Nanobody substitutions against a glycine cleavage system H protein

Target, the probable glycine cleavage system H protein of Candidatus Methanomassiliicoccus intestinalis: MADGNEVRDDRYYSKTHEWILIEGDTAKIGMTDYAQEQMSELVYAELPAVGKKYQQGDLFGQVESIKTVAAVNCPADCEVMEINSEIMNDPLIINQSPYDKGWFAVVKIDKPDLSNLLNPEEYRKHIGL

Starting nanobody: DVQLVESGGGLVQPGGSLRLSCAASGRSVRLYTTGWFRQAPGKEREFVVAIFPNGRTEDAVSLEGRFTISRDNAKNTVYLQINSLRPEDTAVYYCASIVGGLFADDFDEDDVDYWGQGTLVTVSS

The two are predicted to dock like this:
Amino acid sequence: MADGNEVRDDRYYSKTHEWILIEGDTAKIGMTDYAQEQMSELVYAELPAVGKKYQQGDLFGQVESIKTVAAVNCPADCEVMEINSEIMNDPLIINQSPYDKGWFAVVKIDKPDLSNLLNPEEYRKHIGL
Amino acid sequence: DVQLVESGGGLVQPGGSLRLSCAASGRSVRLYTTGWFRQAPGKEREFVVAIFPNGRTEDAVSLEGRFTISRDNAKNTVYLQINSLRPEDTAVYYCASIVGGLFADDFDEDDVDYWGQGTLVTVSS
């Protein structure tokens, strides 16, 4: 857990380290434990716009740490229903709880294309586990 | 809507230097890793050098530091400086936008999501 190696078995992953937890026609999106560890302490997060539609691969947001800045890429075609304003106020929540409290957005989805996403075992291999 | 346009290629003499440019649109060189690959006649395309969002660079060990990458975030442009040119450097040089390269030390073609059209560098023999 503390070493950036936690991978949850209930969601899909992108090769660029976003996760998507699908629950029917809605989903949550965030960044992985691996990505937050590689970024180190986050100081800024920019979230998508509520009501906006995104395609898989679109620029969805960005995160910044004292070391670097990174794009957050949209893992699936979607429409943003809600954003997590808490992580804009305190980006460290992403470092502390990437899979639970550190979610970025709740989105509406319709028949997401899972062929470009990794299941948990494929993602473990992707990050060297 | 991502476009990468290389320029600066041409004919050069051995021992010379050349600077290539890659003007990007639709993809931020500040937020995404940008790099260079090359393909010599009859060879597979190979990684040359990349620059990460934090300014860190990685180059192919076999090129012995003769290739230097830099960028200008305001112009959204990346540059490749090639020094001490050799005939074996003759190749088409491609600018590449790289997916997931934030922490990687080694790149291949599968890491690239957008390619430029390439610019030819010919080193006379």

The site centers on the target strands carrying Q62 and T68 to N73. From CDR1, binder L31 rests against target L59, Q62 and V69, and binder Y32 against target L59, A71 and N73. From CDR2, binder P53 and N54 meet target V69 and T68, respectively. In CDR3, binder V99 lies against target K15 and T16, binder L102 against target T68, and binder F103 against Q38 on a target helix.

Numbering is sequential along each chain and follows no antibody scheme. Nothing here is measured at the bench: structures and outcomes alike are computed predictions.

Round 1. The CDR1 substitution R30K ranks worse than the starting design. The arginine only grazes target Q62, E64 and V69, yet with lysine the binder cannot be placed reliably. Both carry a positive charge, so arginine's longer reach or its flat, hydrogen-bonding tip may be what matters.

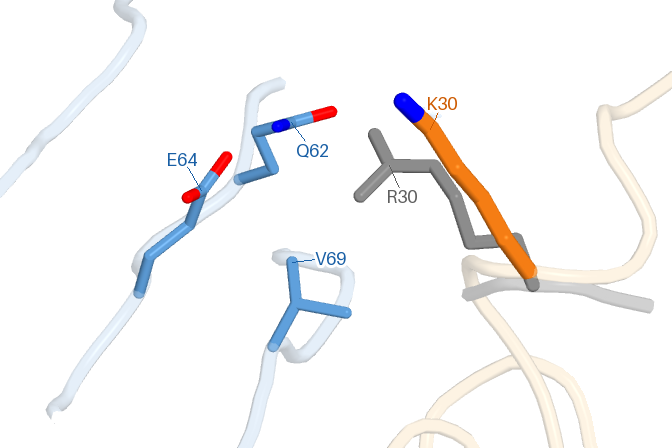
Binder R30K beside target Q62, E64 and V69, with the old side chain gray, the new one orange and target residues blue. Here and below, any dashes link polar atoms that lie close in one sampled model; the description keeps to bonds found in a majority of the models.

Round 2. With L102S in CDR3, the nanobody is expected to be a stronger binder, and this becomes the working design. Leucine leans on target T68, whereas serine has no consistent partner at this stage. A small polar residue may suit the loop better, but its contacts do not explain the gain.

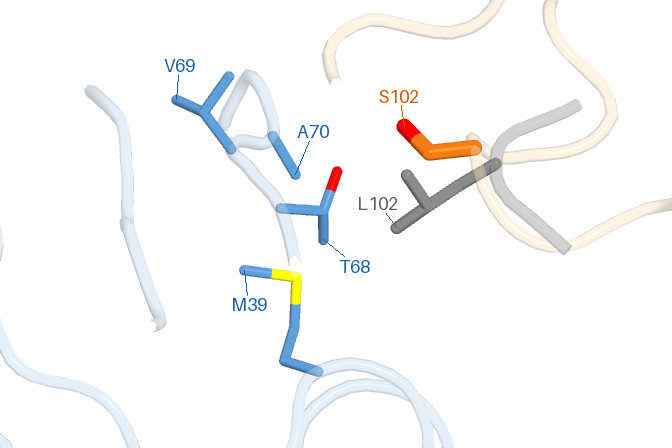
Binder L102S with target M39, T68, V69 and A70.

Round 3. P53S, in CDR2, ranks far worse than the working design and is dropped. Proline sits against target V69, and the serine variant has no dependable pose. Proline both restrains the backbone and offers a nonpolar ring to the valine, so either loss could be responsible.

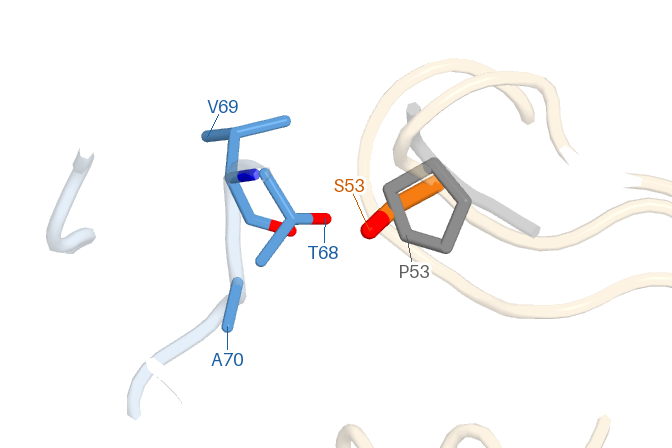
Binder P53S laid onto the earlier design's pose, near target T68, V69 and A70.

Round 4. T33G in CDR1 and F103Y in CDR3 together rank better, and both enter the working design. Binder position 33 makes no lasting target contact before or after. Binder F103 by now lies against target H17, A35, Q38 and M39; tyrosine keeps these and adds target A70. Elsewhere, binder R30 settles against target V69, while binder N54 loses a hydrogen bond to the backbone of target K67. The hydroxyl may help the ring span from helix to strand, but neither substitution can be credited alone.

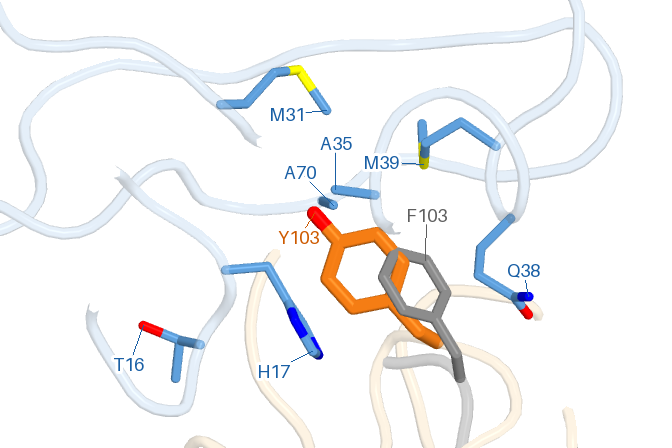
Binder F103Y among target H17, A35, Q38, M39 and A70.

Round 5. The CDR2 substitution N54R is expected to give a far weaker binder and is not kept. Arginine retains asparagine's packing against target T68, adding a salt bridge to target E64 and a hydrogen bond to the backbone of target S65. Binder V99 gains packing with target T16 and binder S102 a hydrogen bond to the target V69 backbone, while binder R30 leaves that valine. These mostly favorable-looking changes do not account for the drop.

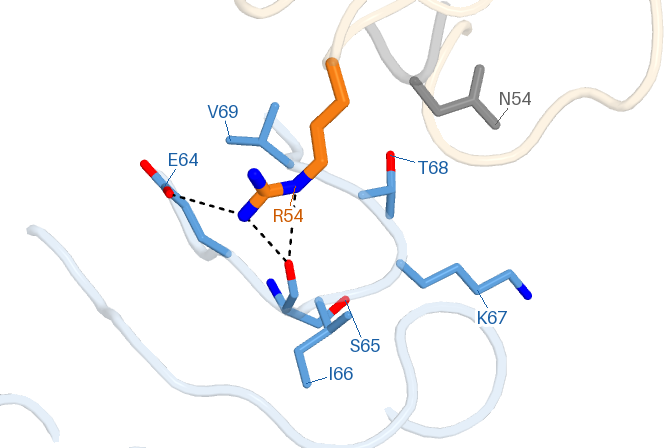
Binder N54R alongside the target stretch from E64 to V69.

Round 6. Pairing R30G in CDR1 with Y103R in CDR3 ranks far worse, so neither is retained. In the working design, binder R30 forms a salt bridge with target E64 and touches target V69, while binder Y103 lies between helix and strands. The variant cannot be positioned with confidence. Removing a charge pair and putting a charge beside target A35 and M39 could each be costly, and their effects cannot be separated.

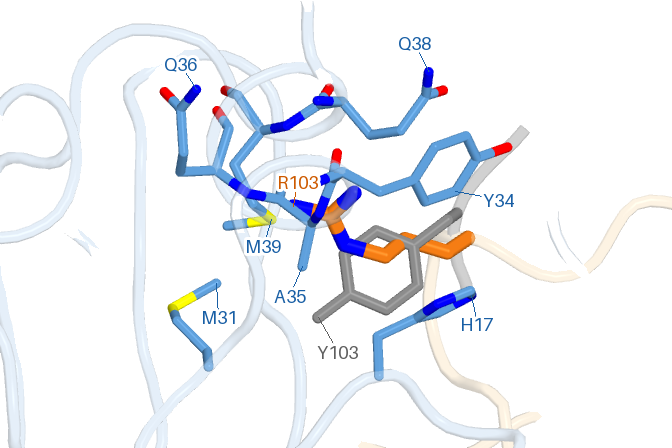
Binder Y103R superposed on the earlier design's pose, with target H17, A35, Q38 and M39.

Round 7. D105N in CDR3 leaves the ranking essentially unchanged, and the working design keeps its aspartate. Neither side chain engages the target steadily, which suggests this charge matters little. Small shifts occur nearby: binder V99 meets target T16, binder S102 hydrogen-bonds to the target V69 backbone, and binder Y103 loses target A70.

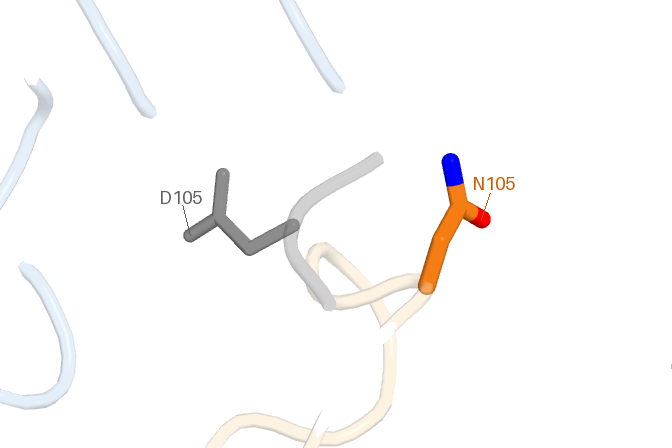
Binder D105N, with the old binder laid onto the new pose and no target residue near enough to draw.

Round 8. With Y32W in CDR1, the design is expected to be a much weaker binder, and tyrosine stays. It fits against target L59, A71 and N73 and hydrogen-bonds to the last of these. The tryptophan variant yields no trustworthy pose, perhaps because the larger ring system cannot reproduce that combination of fit and polar contact.

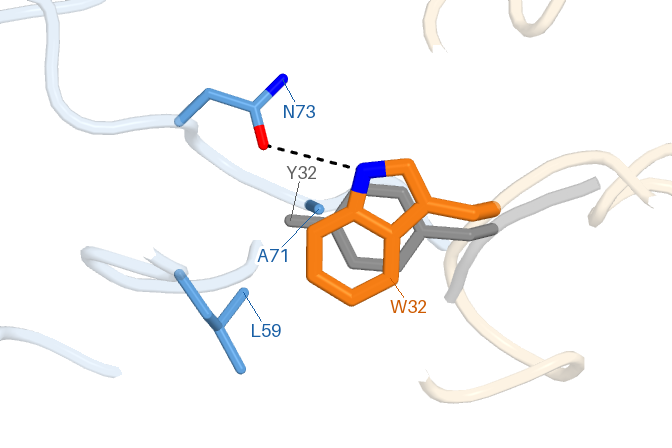
Binder Y32W next to target L59, A71 and N73.

Round 9. R30Y in CDR1 ranks far worse and is set aside. Arginine pairs with target E64 and lies along target V69; with tyrosine, the binder's placement is uncertain. A neutral ring could in principle cover the valine, but it probably cannot replace arginine's polar interactions.

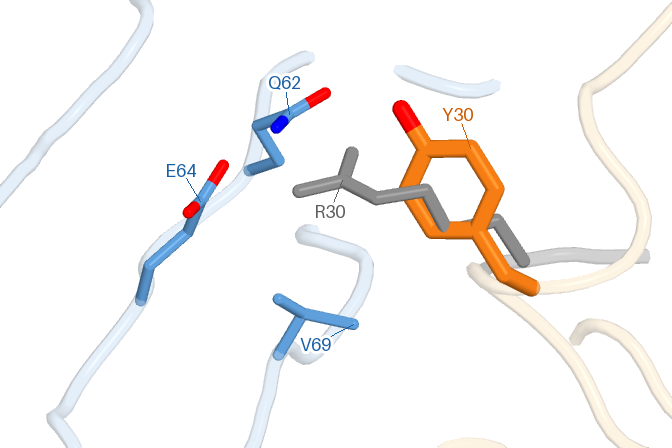
Binder R30Y overlaid on the earlier design's pose, by target Q62, E64 and V69.

Round 10. Y32I in CDR1 combined with Y103K in CDR3 is expected to make a far weaker binder, and both are discarded. One tyrosine serves the target patch at L59, A71 and N73, the other the patch around H17 and the helix. No reliable complex emerges without them. Losing both rings plausibly loosens two parts of the interface, though the share of each is unknown.

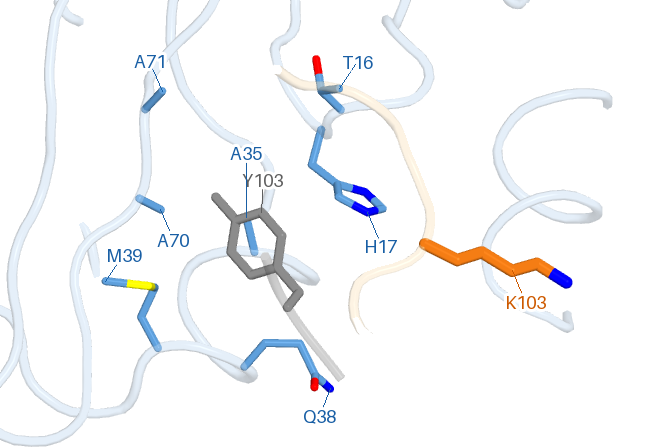
Binder Y103K placed on the earlier design's pose, amid target H17, A35, Q38, M39 and A70.

Round 11. L31A in CDR1 ranks much worse, so leucine remains. It contacts target L59, Q62 and V69, while the alanine variant has no well-defined placement. A methyl group is probably too short to bridge the nonpolar surfaces of the target's leucine and valine.

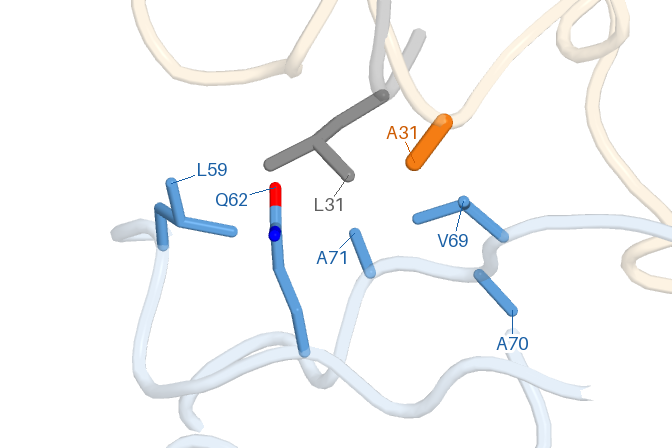
Binder L31A facing target L59, Q62, V69, A70 and A71.

Round 12. The CDR1 substitution R30L is expected to produce a far weaker binder and is not carried forward. Arginine's contacts with target E64 and V69 give way to an unreliable pose. Leucine is chemically suited to the valine, so the result suggests that nonpolar surface alone is insufficient here.

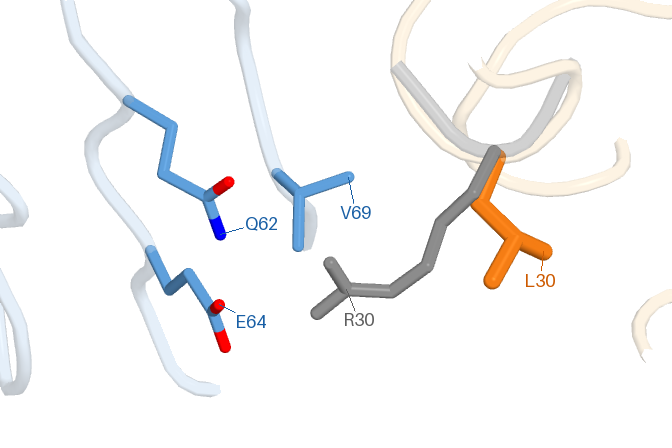
Binder R30L laid onto the earlier design's pose, with target Q62, E64 and V69.

Round 13. V99A in CDR3 ranks far better and joins the working design. Valine only brushes target T16, and alanine lightly touches target T16 and N73. Binder S102 gains a hydrogen bond to the backbone of target V69, while binder R30 stops packing against that residue. Removing valine's branches may let CDR3 settle more comfortably. The hydrogen bond is unlikely to be the whole reason, since it also appears in rounds 5 and 7 without an improvement.

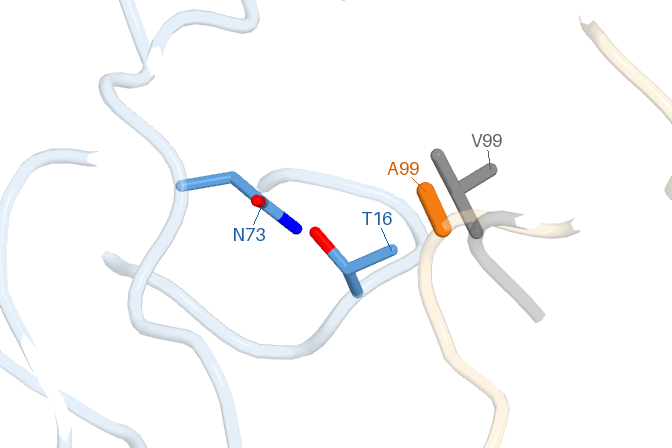
Binder V99A near target T16 and N73.

Round 14. With Y103I in CDR3, the nanobody is expected to be a weaker binder, and the working design stands. Isoleucine keeps target H17, A35 and Q38 and picks up target Y34, but gives up target M39 and A70. The backbone of binder A99 gains a hydrogen bond to target N73, and binder R30 loses one to target Q62. The shorter, branched side chain seems unable to span the patch as the ring does.

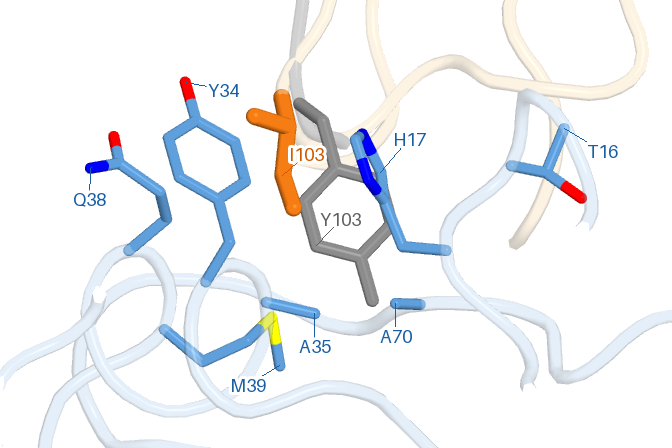
Binder Y103I with target H17, Y34, A35, Q38, M39 and A70.

Round 15. Y32V in CDR1 ranks worse and is not adopted. Tyrosine's packing against target L59, A71 and N73 disappears along with its hydrogen bond, and valine finds no stable replacement. Taken with the tryptophan result, this points to a need for tyrosine's particular length and shape, and possibly its hydroxyl.

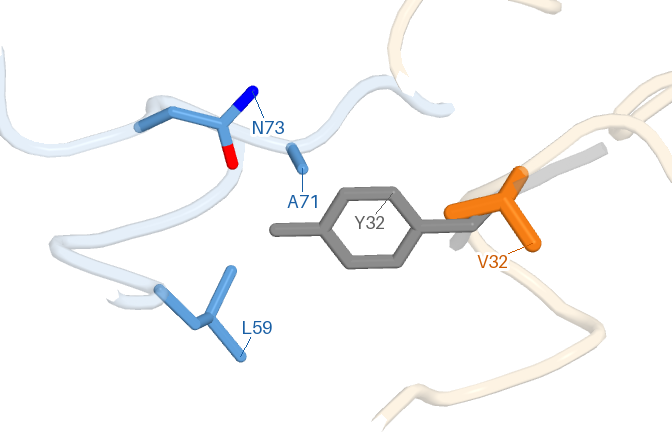
Binder Y32V opposite target L59, A71 and N73.

Round 16. Y103H in CDR3 is expected to give a much weaker binder, so tyrosine is kept. It contacts target H17, A35, Q38, M39 and A70, whereas the histidine variant cannot be confidently placed. Histidine is aromatic but smaller and more polar. Since isoleucine costs less, nonpolar bulk may count for more here than simply having a ring.

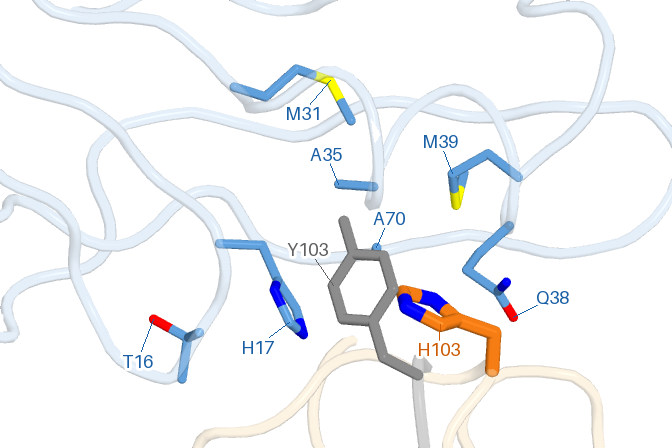
Binder Y103H among target H17, M31, A35, Q38, M39 and A70.

Round 17. R30I in CDR1 ranks far worse and is dropped. In the current working design, arginine hydrogen-bonds to target Q62, which an isoleucine side chain cannot do, and the variant's pose is uncertain. Arginine's modelled partner varies between designs, so its value may lie in reaching the polar area around target Q62 and E64.

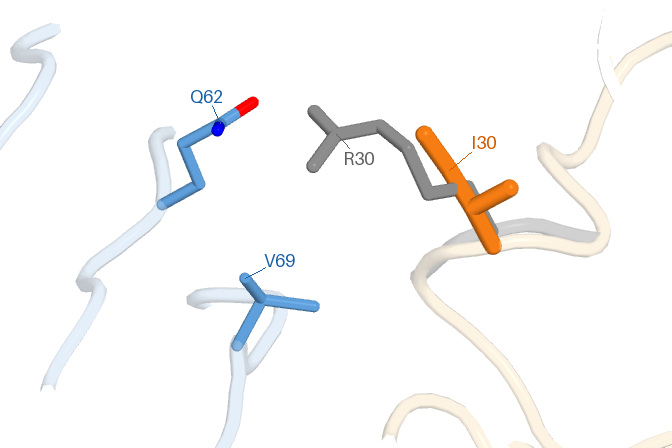
Binder R30I superposed on the earlier design's pose, beside target Q62 and V69.

Round 18. With N54L in CDR2, the design is expected to be a far weaker binder, and asparagine stays. Leucine preserves the contact with target T68 and adds target V69, so lost packing is no explanation. As arginine also ranks far worse, the loop may depend on asparagine's compact size or backbone preferences.

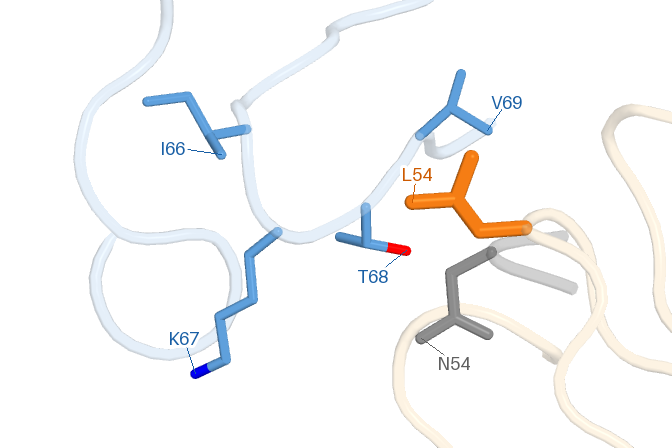
Binder N54L by target I66, K67, T68 and V69.

The best design overall is the one from round 13, carrying T33G, V99A, L102S and F103Y. It ranks far better than the start, and its interface is predicted with confidence.

Final nanobody: DVQLVESGGGLVQPGGSLRLSCAASGRSVRLYGTGWFRQAPGKEREFVVAIFPNGRTEDAVSLEGRFTISRDNAKNTVYLQINSLRPEDTAVYYCASIAGGSYADDFDEDDVDYWGQGTLVTVSS

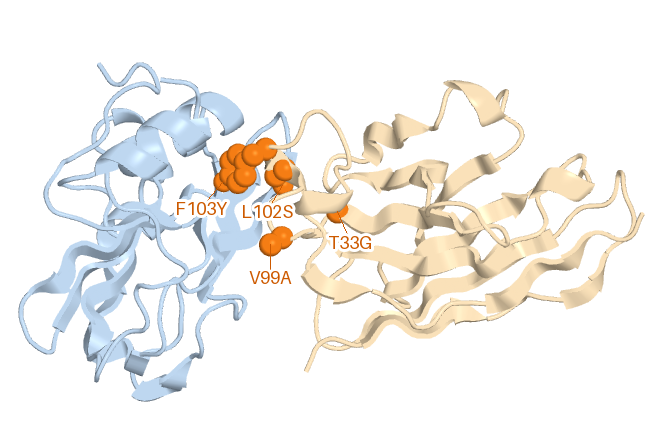
The whole final complex, with the target pale blue, the binder pale orange and side chains that differ from the start as orange spheres.

For this target, the predictions favor a binder with tyrosines on two patches. Binder Y32 covers target L59 and A71 and hydrogen-bonds to target N73, while binder Y103 spans target H17, A35, Q38, M39 and A70. They also favor leucine at binder 31 and proline at 53 near target V69, arginine at binder 30 to reach target Q62 or E64, and asparagine at binder 54 against target T68. Small residues are preferred at two CDR3 positions: alanine at 99, and serine at 102, which in the final model hydrogen-bonds to the target V69 backbone and rests against target A70. Binder G33 is compatible, though untested alone.

The predictions argue against replacing binder R30, even with lysine, against shortening L31 or exchanging P53 for serine, and against trading either tyrosine for the other rings or branched side chains tried in its place. They also disfavor longer side chains at binder 54, even when these add contacts.